User: Which surface does this antibody Fv cover on its target, a saposin B-type domain-containing protein from Mesorhabditis belari?

Target: MKLLVAAVATLAVVFAQTYRPVDPCQLCDYIINQALHHINRGFTEDQLQKELVSDCQSLQRAYGPDVVQNCIDGVNANIDTIYNDLKAGKHPQAVCYDLGQCSNPNDPTGTYPTHHPKFLRK

Starting design: VH: EVQLVESGGGVVQPGGSLRLSCVASGFSSSSLDMNWVRQAPGKGLEWVAFVESFLDEKYYAESVRGRFTISRDDSKNTVFLQMDSLRPEDTAIYYCAKEKYYYEGGTGGYTLGHWGQGTLVTVSS VL: QSALTQPASVSGSPGQSITISCTGTSSDIGGATIDSWYRQHPGEAPKAIIFDVSKRPSGISNRFSGSKFGNTASLTISGLQAEDEADYYCAALTSSQERLFGGGTKVTVL

In silico complex, binder last:
Amino acid sequence: MKLLVAAVATLAVVFAQTYRPVDPCQLCDYIINQALHHINRGFTEDQLQKELVSDCQSLQRAYGPDVVQNCIDGVNANIDTIYNDLKAGKHPQAVCYDLGQCSNPNDPTGTYPTHHPKFLRK
Amino acid sequence: EVQLVESGGGVVQPGGSLRLSCVASGFSSSSLDMNWVRQAPGKGLEWVAFVESFLDEKYYAESVRGRFTISRDDSKNTVFLQMDSLRPEDTAIYYCAKEKYYYEGGTGGYTLGHWGQGTLVTVSS
Amino acid sequence: QSALTQPASVSGSPGQSITISCTGTSSDIGGATIDSWYRQHPGEAPKAIIFDVSKRPSGISNRFSGSKFGNTASLTISGLQAEDEADYYCAALTSSQERLFGGGTKVTVL
Repeated sequence: MKLLVAAVATLAVVFAQTYRPVDPCQLCDYIINQALHHINRGFTEDQLQKELVSDCQSLQRAYGPDVVQNCIDGVNANIDTIYNDLKAGKHPQAVCYDLGQCSNPNDPTGTYPTHHPKFLRK
Repeated sequence: EVQLVESGGGVVQPGGSLRLSCVASGFSSSSLDMNWVRQAPGKGLEWVAFVESFLDEKYYAESVRGRFTISRDDSKNTVFLQMDSLRPEDTAIYYCAKEKYYYEGGTGGYTLGHWGQGTLVTVSS
Repeated sequence: QSALTQPASVSGSPGQSITISCTGTSSDIGGATIDSWYRQHPGEAPKAIIFDVSKRPSGISNRFSGSKFGNTASLTISGLQAEDEADYYCAALTSSQERLFGGGTKVTVL
């Protein structure tokens, strides 16, 4: 963890800034469902990437900058897979399972396997 | 062609209830990160409530906490404001305003980028 | 009673520049930054004109500029036009997730 992030978190705690903790599987499921919605509206892969980054950034208010950065990094690292899998008809929870974010393709609340840290594990 | 349309306003007696609706259409995102902002006649803007679409976290102005409830129905692209125990000071035009993050020039910020035209709530004997 | 203080009115002649101030204290705004401005023409919904202190949403004229110095944010309208006659509200988002608006400033074009 970067020293700047630790310093910011310490100052935020002093000013009562407490972010709600986030389950990586739930976050992946949320983002991939946004991606499906964007794809169903005809977005190209480049447009999808830009909109998903914006969807990640909307989380900063309640969930904090670390969650946002991990979300953005996961989107940027996996955009080709996300786009192609959803275009091929793969369900969002199955996409998140394959990305290592969820432990069960039908369980949006589970923990993700540690051996697939491609999206939200950094 | 993005659009927010409020409805459900009307005249009600003190202590009464109303439910406002905000229907969203034309947006590229299915998320309903939505604020209610009110404006009493001849007065300024007052933020009322916010709901975010990830884990359904809800935030309220102190003046309405415990009396108003914000909620979402994603299948209808609709956000609601249930208003209970209404008081004369709740008389206002109620706007829904969709939150958007704008990133430009290496930084970004939140803004209320899209607003409906409002629905009038009058609390009067 | 608003935590963000604006002048009640500002006036100017066509072509002039005017500035609207917005002041809060850290105790009043929970450590938040006054970072945005909204314009409201009579009978219409508000419209965002400045975010992130100094940035303009797409479609907003570069005649509008925002800045901050200390606890005071400023909106400057250059080249004042009749259509700029409206109410203007500053805003901040607090660390407790409340959105605060200033009391509003009526701009009159003479």

Model: It covers a mostly helical face. Heavy chain (HC) CDR-H2 lies against a largely hydrophobic patch around target Y30, L59 and Y63, while HC and light chain (LC) residues together surround target R61. All structures and binding effects here are computed, not measured. Numbering is sequential along each chain, and antibody residues carry HC or LC.

User: What do HC S30N, F50L and L55Q do as a first step?

Model: Predicted affinity is far lower. In the parent, meaning the best design so far, HC S30 hydrogen-bonds to target Q34, HC F50 rests against target R61, and HC L55 against target Y63. The variant cannot be placed reliably, so the damage cannot be traced to one mutation.

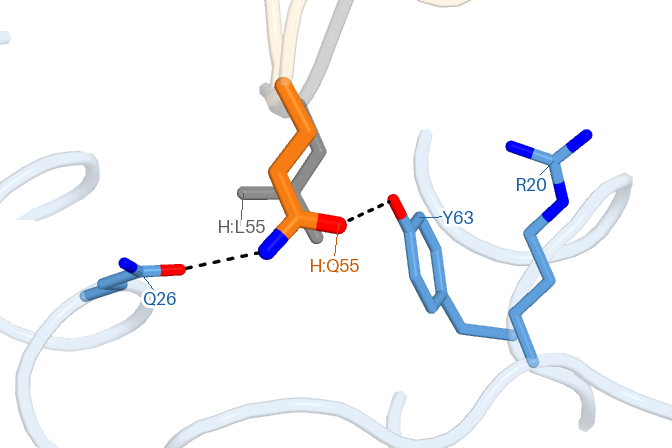
HC L55Q is shown with the old side chain gray, the new one orange, and target R20, Q26 and Y63 blue. The close-ups each come from a single predicted structure, whose polar contacts are dashed; only those that persist from model to model count as bonds in the text.

User: What about HC S28T, S29G and G106Y?

Model: This design ranks higher and becomes the parent. The pose shifts, and CDR-H1 trades hydrogen bonds from HC S28 and S29 to target H38 and Q34 for backbone bonds to target S54 and E51. HC Y106 reaches target Q69 and D73, where glycine has no lasting contact, and HC N35 gains a hydrogen bond to target R61. Either the added aromatic surface or the resettled loop could explain the gain.

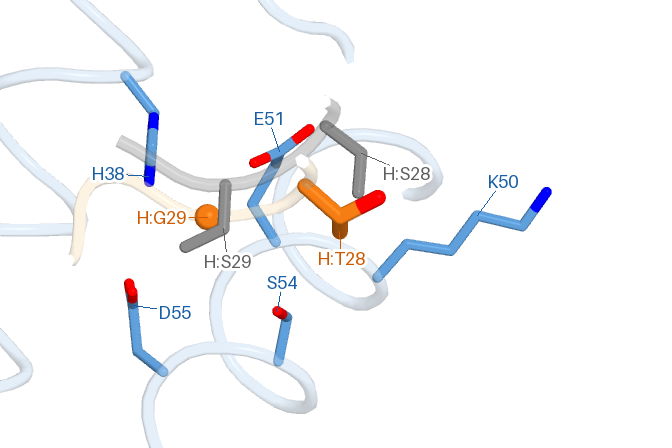
HC S28T and S29G appear near target H38, E51 and S54, with the old binder laid onto the new pose.

User: And HC T28K with LC G31L?

Model: The pair is expected to hurt badly. HC T28 sits against target E51 and bonds to target S54, whereas lysine only grazes target T111 in a shifted pose. LC L31 finds no steady partner, and some contacts with target R61 disappear. A nearby glutamate does not guarantee a new lysine a salt bridge.

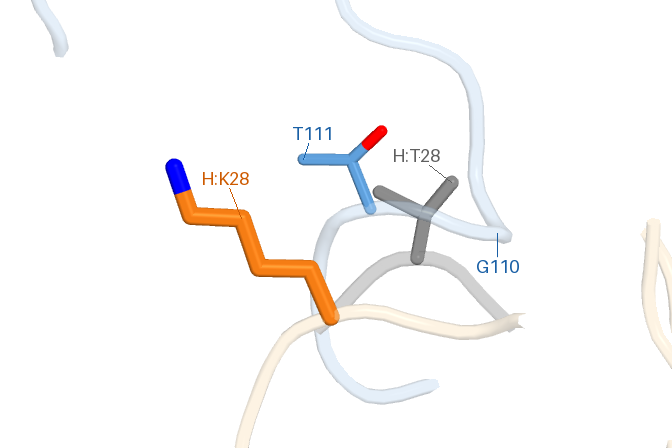
HC T28K is drawn with target G110 and T111, the old binder overlaid on the new pose.

User: How do HC S53M and T107H fare?

Model: They are predicted to be helpful, and both carry forward. HC M53 lies against target Y30, which serine only brushes, and HC H107 meets target P65, where threonine has no steady contact. Methionine suits aromatic faces and rings fit well against proline, so either may add useful packing.

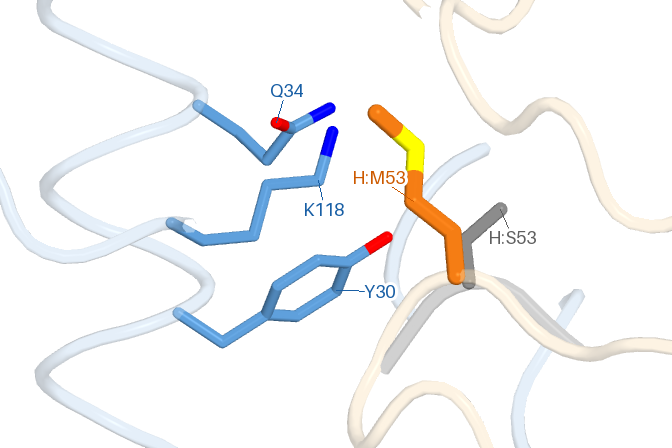
HC S53M is shown with target Y30, Q34 and K118.

User: What happens with HC G29Q and Y101T?

Model: The variant ranks far lower. The backbone bond from HC G29 to target E51 goes, as does the contact of HC Y101 with target Q57 and S58. Neither replacement engages the target, and the antibody sits differently. Losing glycine's flexibility or tyrosine's broad ring could be responsible.

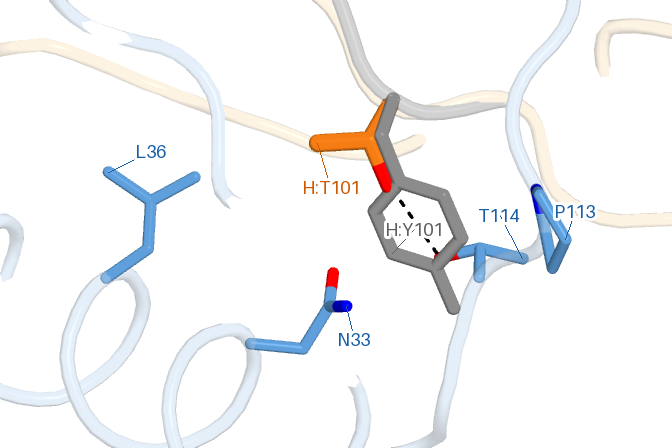
HC Y101T appears with target N33, L36, P113 and T114, the old binder overlaid on the new pose.

User: And HC G29Y with E99Y?

Model: That is predicted to bind far worse, with no dependable pose. In the parent, HC E99 forms a salt bridge with target R61, which neutral tyrosine cannot reproduce. A bulky ring at HC 29 may also disturb the backbone's approach to target E51.

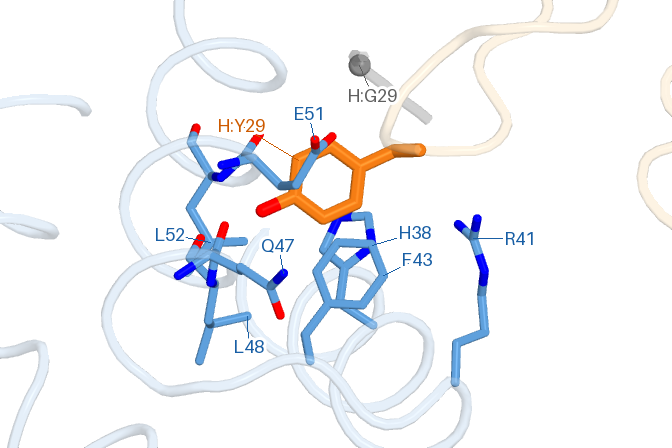
HC G29Y is shown near target H38, R41, F43 and E51, with the variant laid onto the parent's pose.

User: What comes of HC S31Y and Y59P with LC Q97E?

Model: Predicted affinity is much lower, and the binding mode is uncertain. In the parent, HC S31 skims target Y30, D55 and S58, HC Y59 hydrogen-bonds to target R20, and LC Q97 bonds to target R61. Proline lacks tyrosine's hydroxyl and may distort the strand. Glutamate might seem suited to arginine, but its own effect is hidden here.

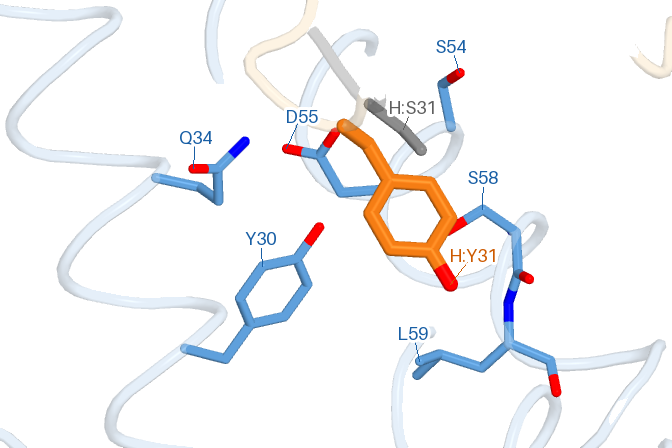
HC S31Y appears near target Y30, D55 and S58, with the variant laid onto the parent's pose.

User: How about HC F50D and Y106G?

Model: This step is predicted to be very harmful. It removes the rings that meet target R61 and Q69, respectively, and the antibody adopts another pose in which neither new residue holds a contact. Aspartate forms no salt bridge with target R61, suggesting that charge is no simple substitute for packing there.

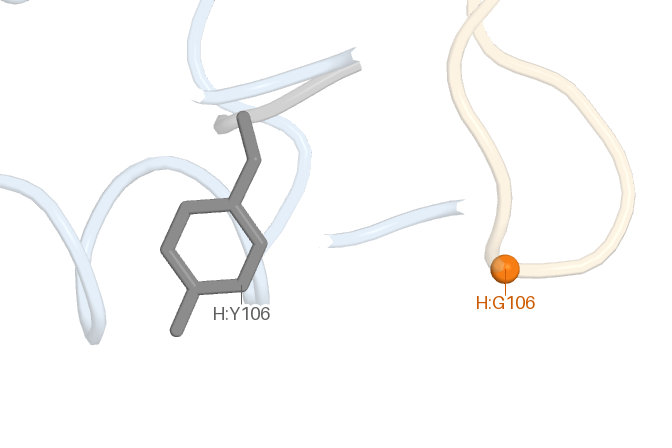
HC Y106G is shown with the old binder laid onto the new pose and no target residue close enough to draw.

User: What do HC E52Q, F54Q and Y110G do?

Model: They rank far below the parent and leave no trustworthy pose. Beforehand, HC E52 hydrogen-bonds to target Y63, HC F54 nestles among target Q26, L27, Y30, L59 and Y63, and HC Y110 leans on target Q60 and R61. Putting polar glutamine into the hydrophobic patch is a plausible cause, though it is not tested alone.

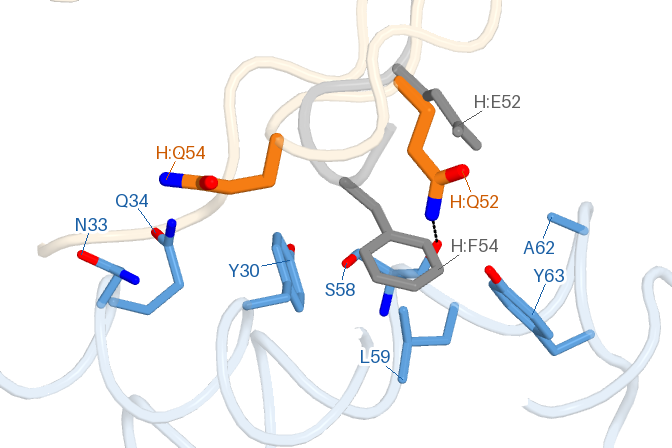
HC F54Q and E52Q are drawn with target Y30, L59, A62 and Y63.

User: And HC G29A, F50V and E52Y?

Model: These are expected to hurt greatly. The parent's residues contact target E51, R61 and Y63, respectively, but the variant's placement is too uncertain to compare. Valine may be too short to reach target R61, and tyrosine may crowd target Y63.

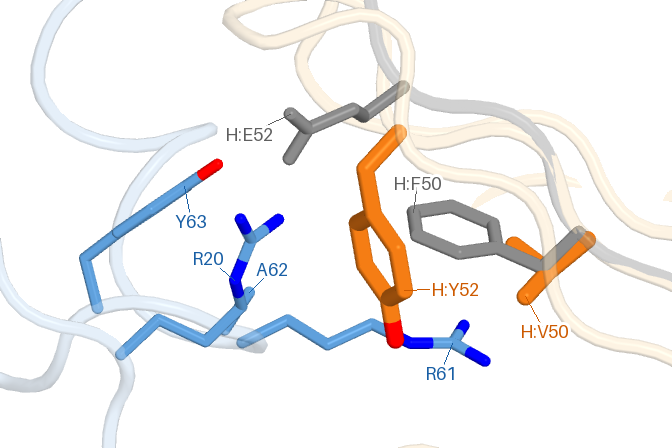
HC E52Y and F50V appear near target R20, R61 and Y63, with the variant laid onto the parent's pose.

User: What about LC L93Q and R99E?

Model: They are predicted to be harmless but no real improvement, so the parent stays. LC Q93 swaps leucine's packing against target R61 for a hydrogen bond to its backbone, and LC E99 removes a nearby positive charge while hardly touching that arginine. LC Q97 loses some of its hold on target R61, so gains and losses may cancel.

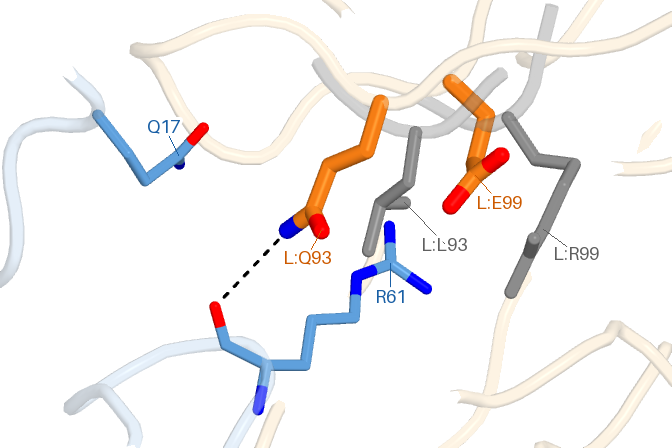
LC L93Q and R99E are shown with target Q17 and R61.

User: How do HC S31L and Y110Q turn out?

Model: Predicted affinity is higher, making this the parent. HC L31 settles against target S58, which serine only skims. HC Q110 still lies against target R61 but gives up target Q60. The backbones of HC T28 and G29 gain hydrogen bonds to target R41, while HC N35 loses its bond to target R61. Leucine may seat CDR-H1 better, though neither mutation is isolated.

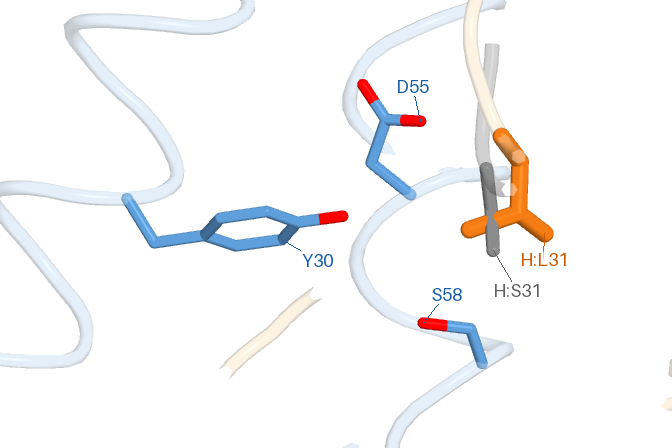
HC S31L is drawn with target Y30, D55 and S58.

User: What happens with HC F54W, L55M and Y103Q?

Model: The design is predicted to bind much worse. HC W54 touches the same patch as phenylalanine, but HC M55 nearly loses target Y63. HC Y103 spans target Q57, P65, V68, Q69 and I72, with hydrogen bonds as well, whereas glutamine keeps only target V68. That loss seems the likeliest cause, although tryptophan could also fit less well.

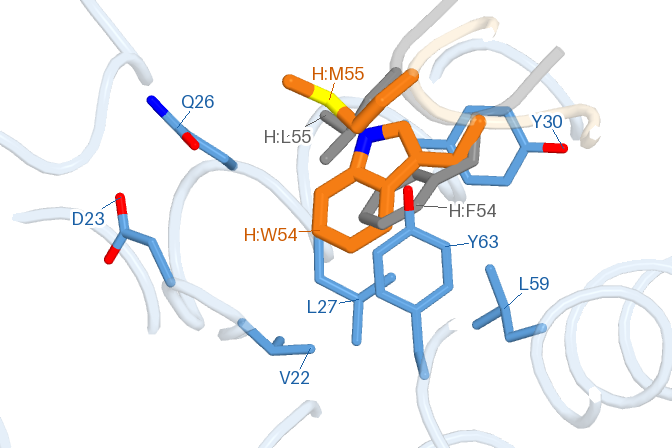
HC F54W and L55M appear with target V22, L27, Y30, L59 and Y63.

User: And HC E99K and Y101W with LC L93P?

Model: That combination ranks far lower. HC K99 loses the salt bridge to target R61, and LC P93 loses leucine's contact with it. In a different pose, HC W101 meets target L36, H91 and P92 instead of target Q57 and S58. Reversing the charge beside arginine probably helps dislodge the antibody.

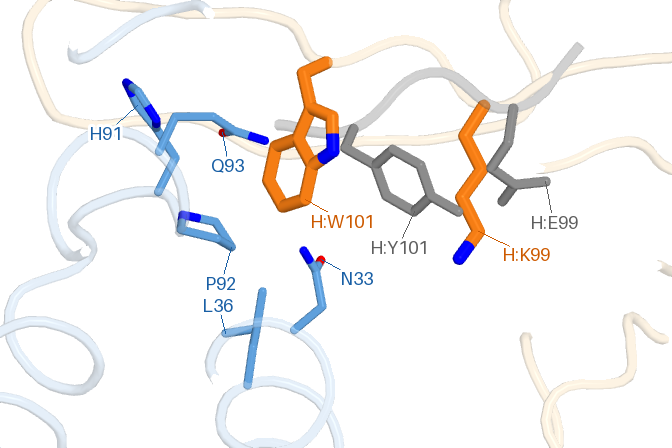
HC Y101W and E99K are shown with target L36, H91 and P92, the old binder overlaid on the new pose.

User: What do HC G109L and LC S95H do?

Model: Predicted affinity is lower. HC L109 loses glycine's backbone hydrogen bond to target Q60, while LC H95 touches target T18 as serine does. HC Y103 also lets go of target V68 and Q69, suggesting that the added leucine disturbs the shape of CDR-H3.

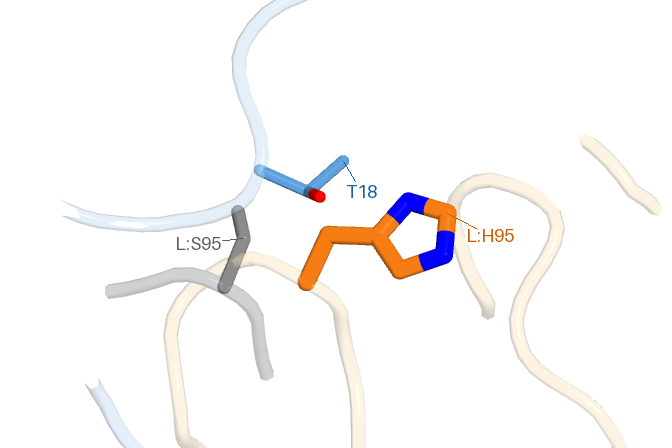
LC S95H is drawn beside target T18.

User: Which design is best overall?

Model: It is the one carrying HC S28T, S29G, S31L, S53M, G106Y, T107H and Y110Q, with LC unchanged. It ranks far above the start, and its interface is predicted with confidence.

Final design: VH: EVQLVESGGGVVQPGGSLRLSCVASGFTGSLLDMNWVRQAPGKGLEWVAFVEMFLDEKYYAESVRGRFTISRDDSKNTVFLQMDSLRPEDTAIYYCAKEKYYYEGYHGGQTLGHWGQGTLVTVSS VL: QSALTQPASVSGSPGQSITISCTGTSSDIGGATIDSWYRQHPGEAPKAIIFDVSKRPSGISNRFSGSKFGNTASLTISGLQAEDEADYYCAALTSSQERLFGGGTKVTVL

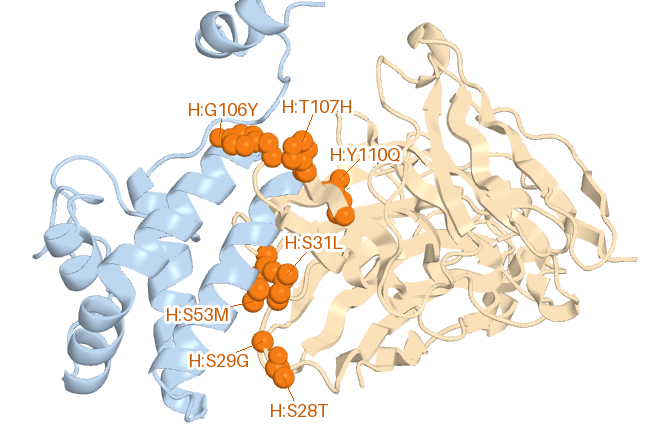
The whole final complex shows the target in pale blue, the binder in pale orange, and side chains that differ from the start as orange spheres.

User: What does this target want from a binder?

Model: The predictions favor enclosing target R61 with an acid at HC 99, an aromatic ring at HC 50 and a hydrogen-bonding glutamine at LC 97. They favor phenylalanine at HC 54 in the hydrophobic patch, with HC E52 and L55 beside target Y63, and tyrosines at HC 101, 103 and 106 along target Q57 to I72. Hydrophobic side chains at HC 31 and 53 accompany gains, although HC M53, like HC H107, is not among the final model's main contacts. HC 110 tolerates glutamine.

Because mutations come in groups, these preferences are inferences. The predictions argue against enlarging the glycines at HC 29 and 109, removing the negative charge at HC 99, or replacing the rings at HC 50, 54, 101 and 103 with smaller or more polar side chains.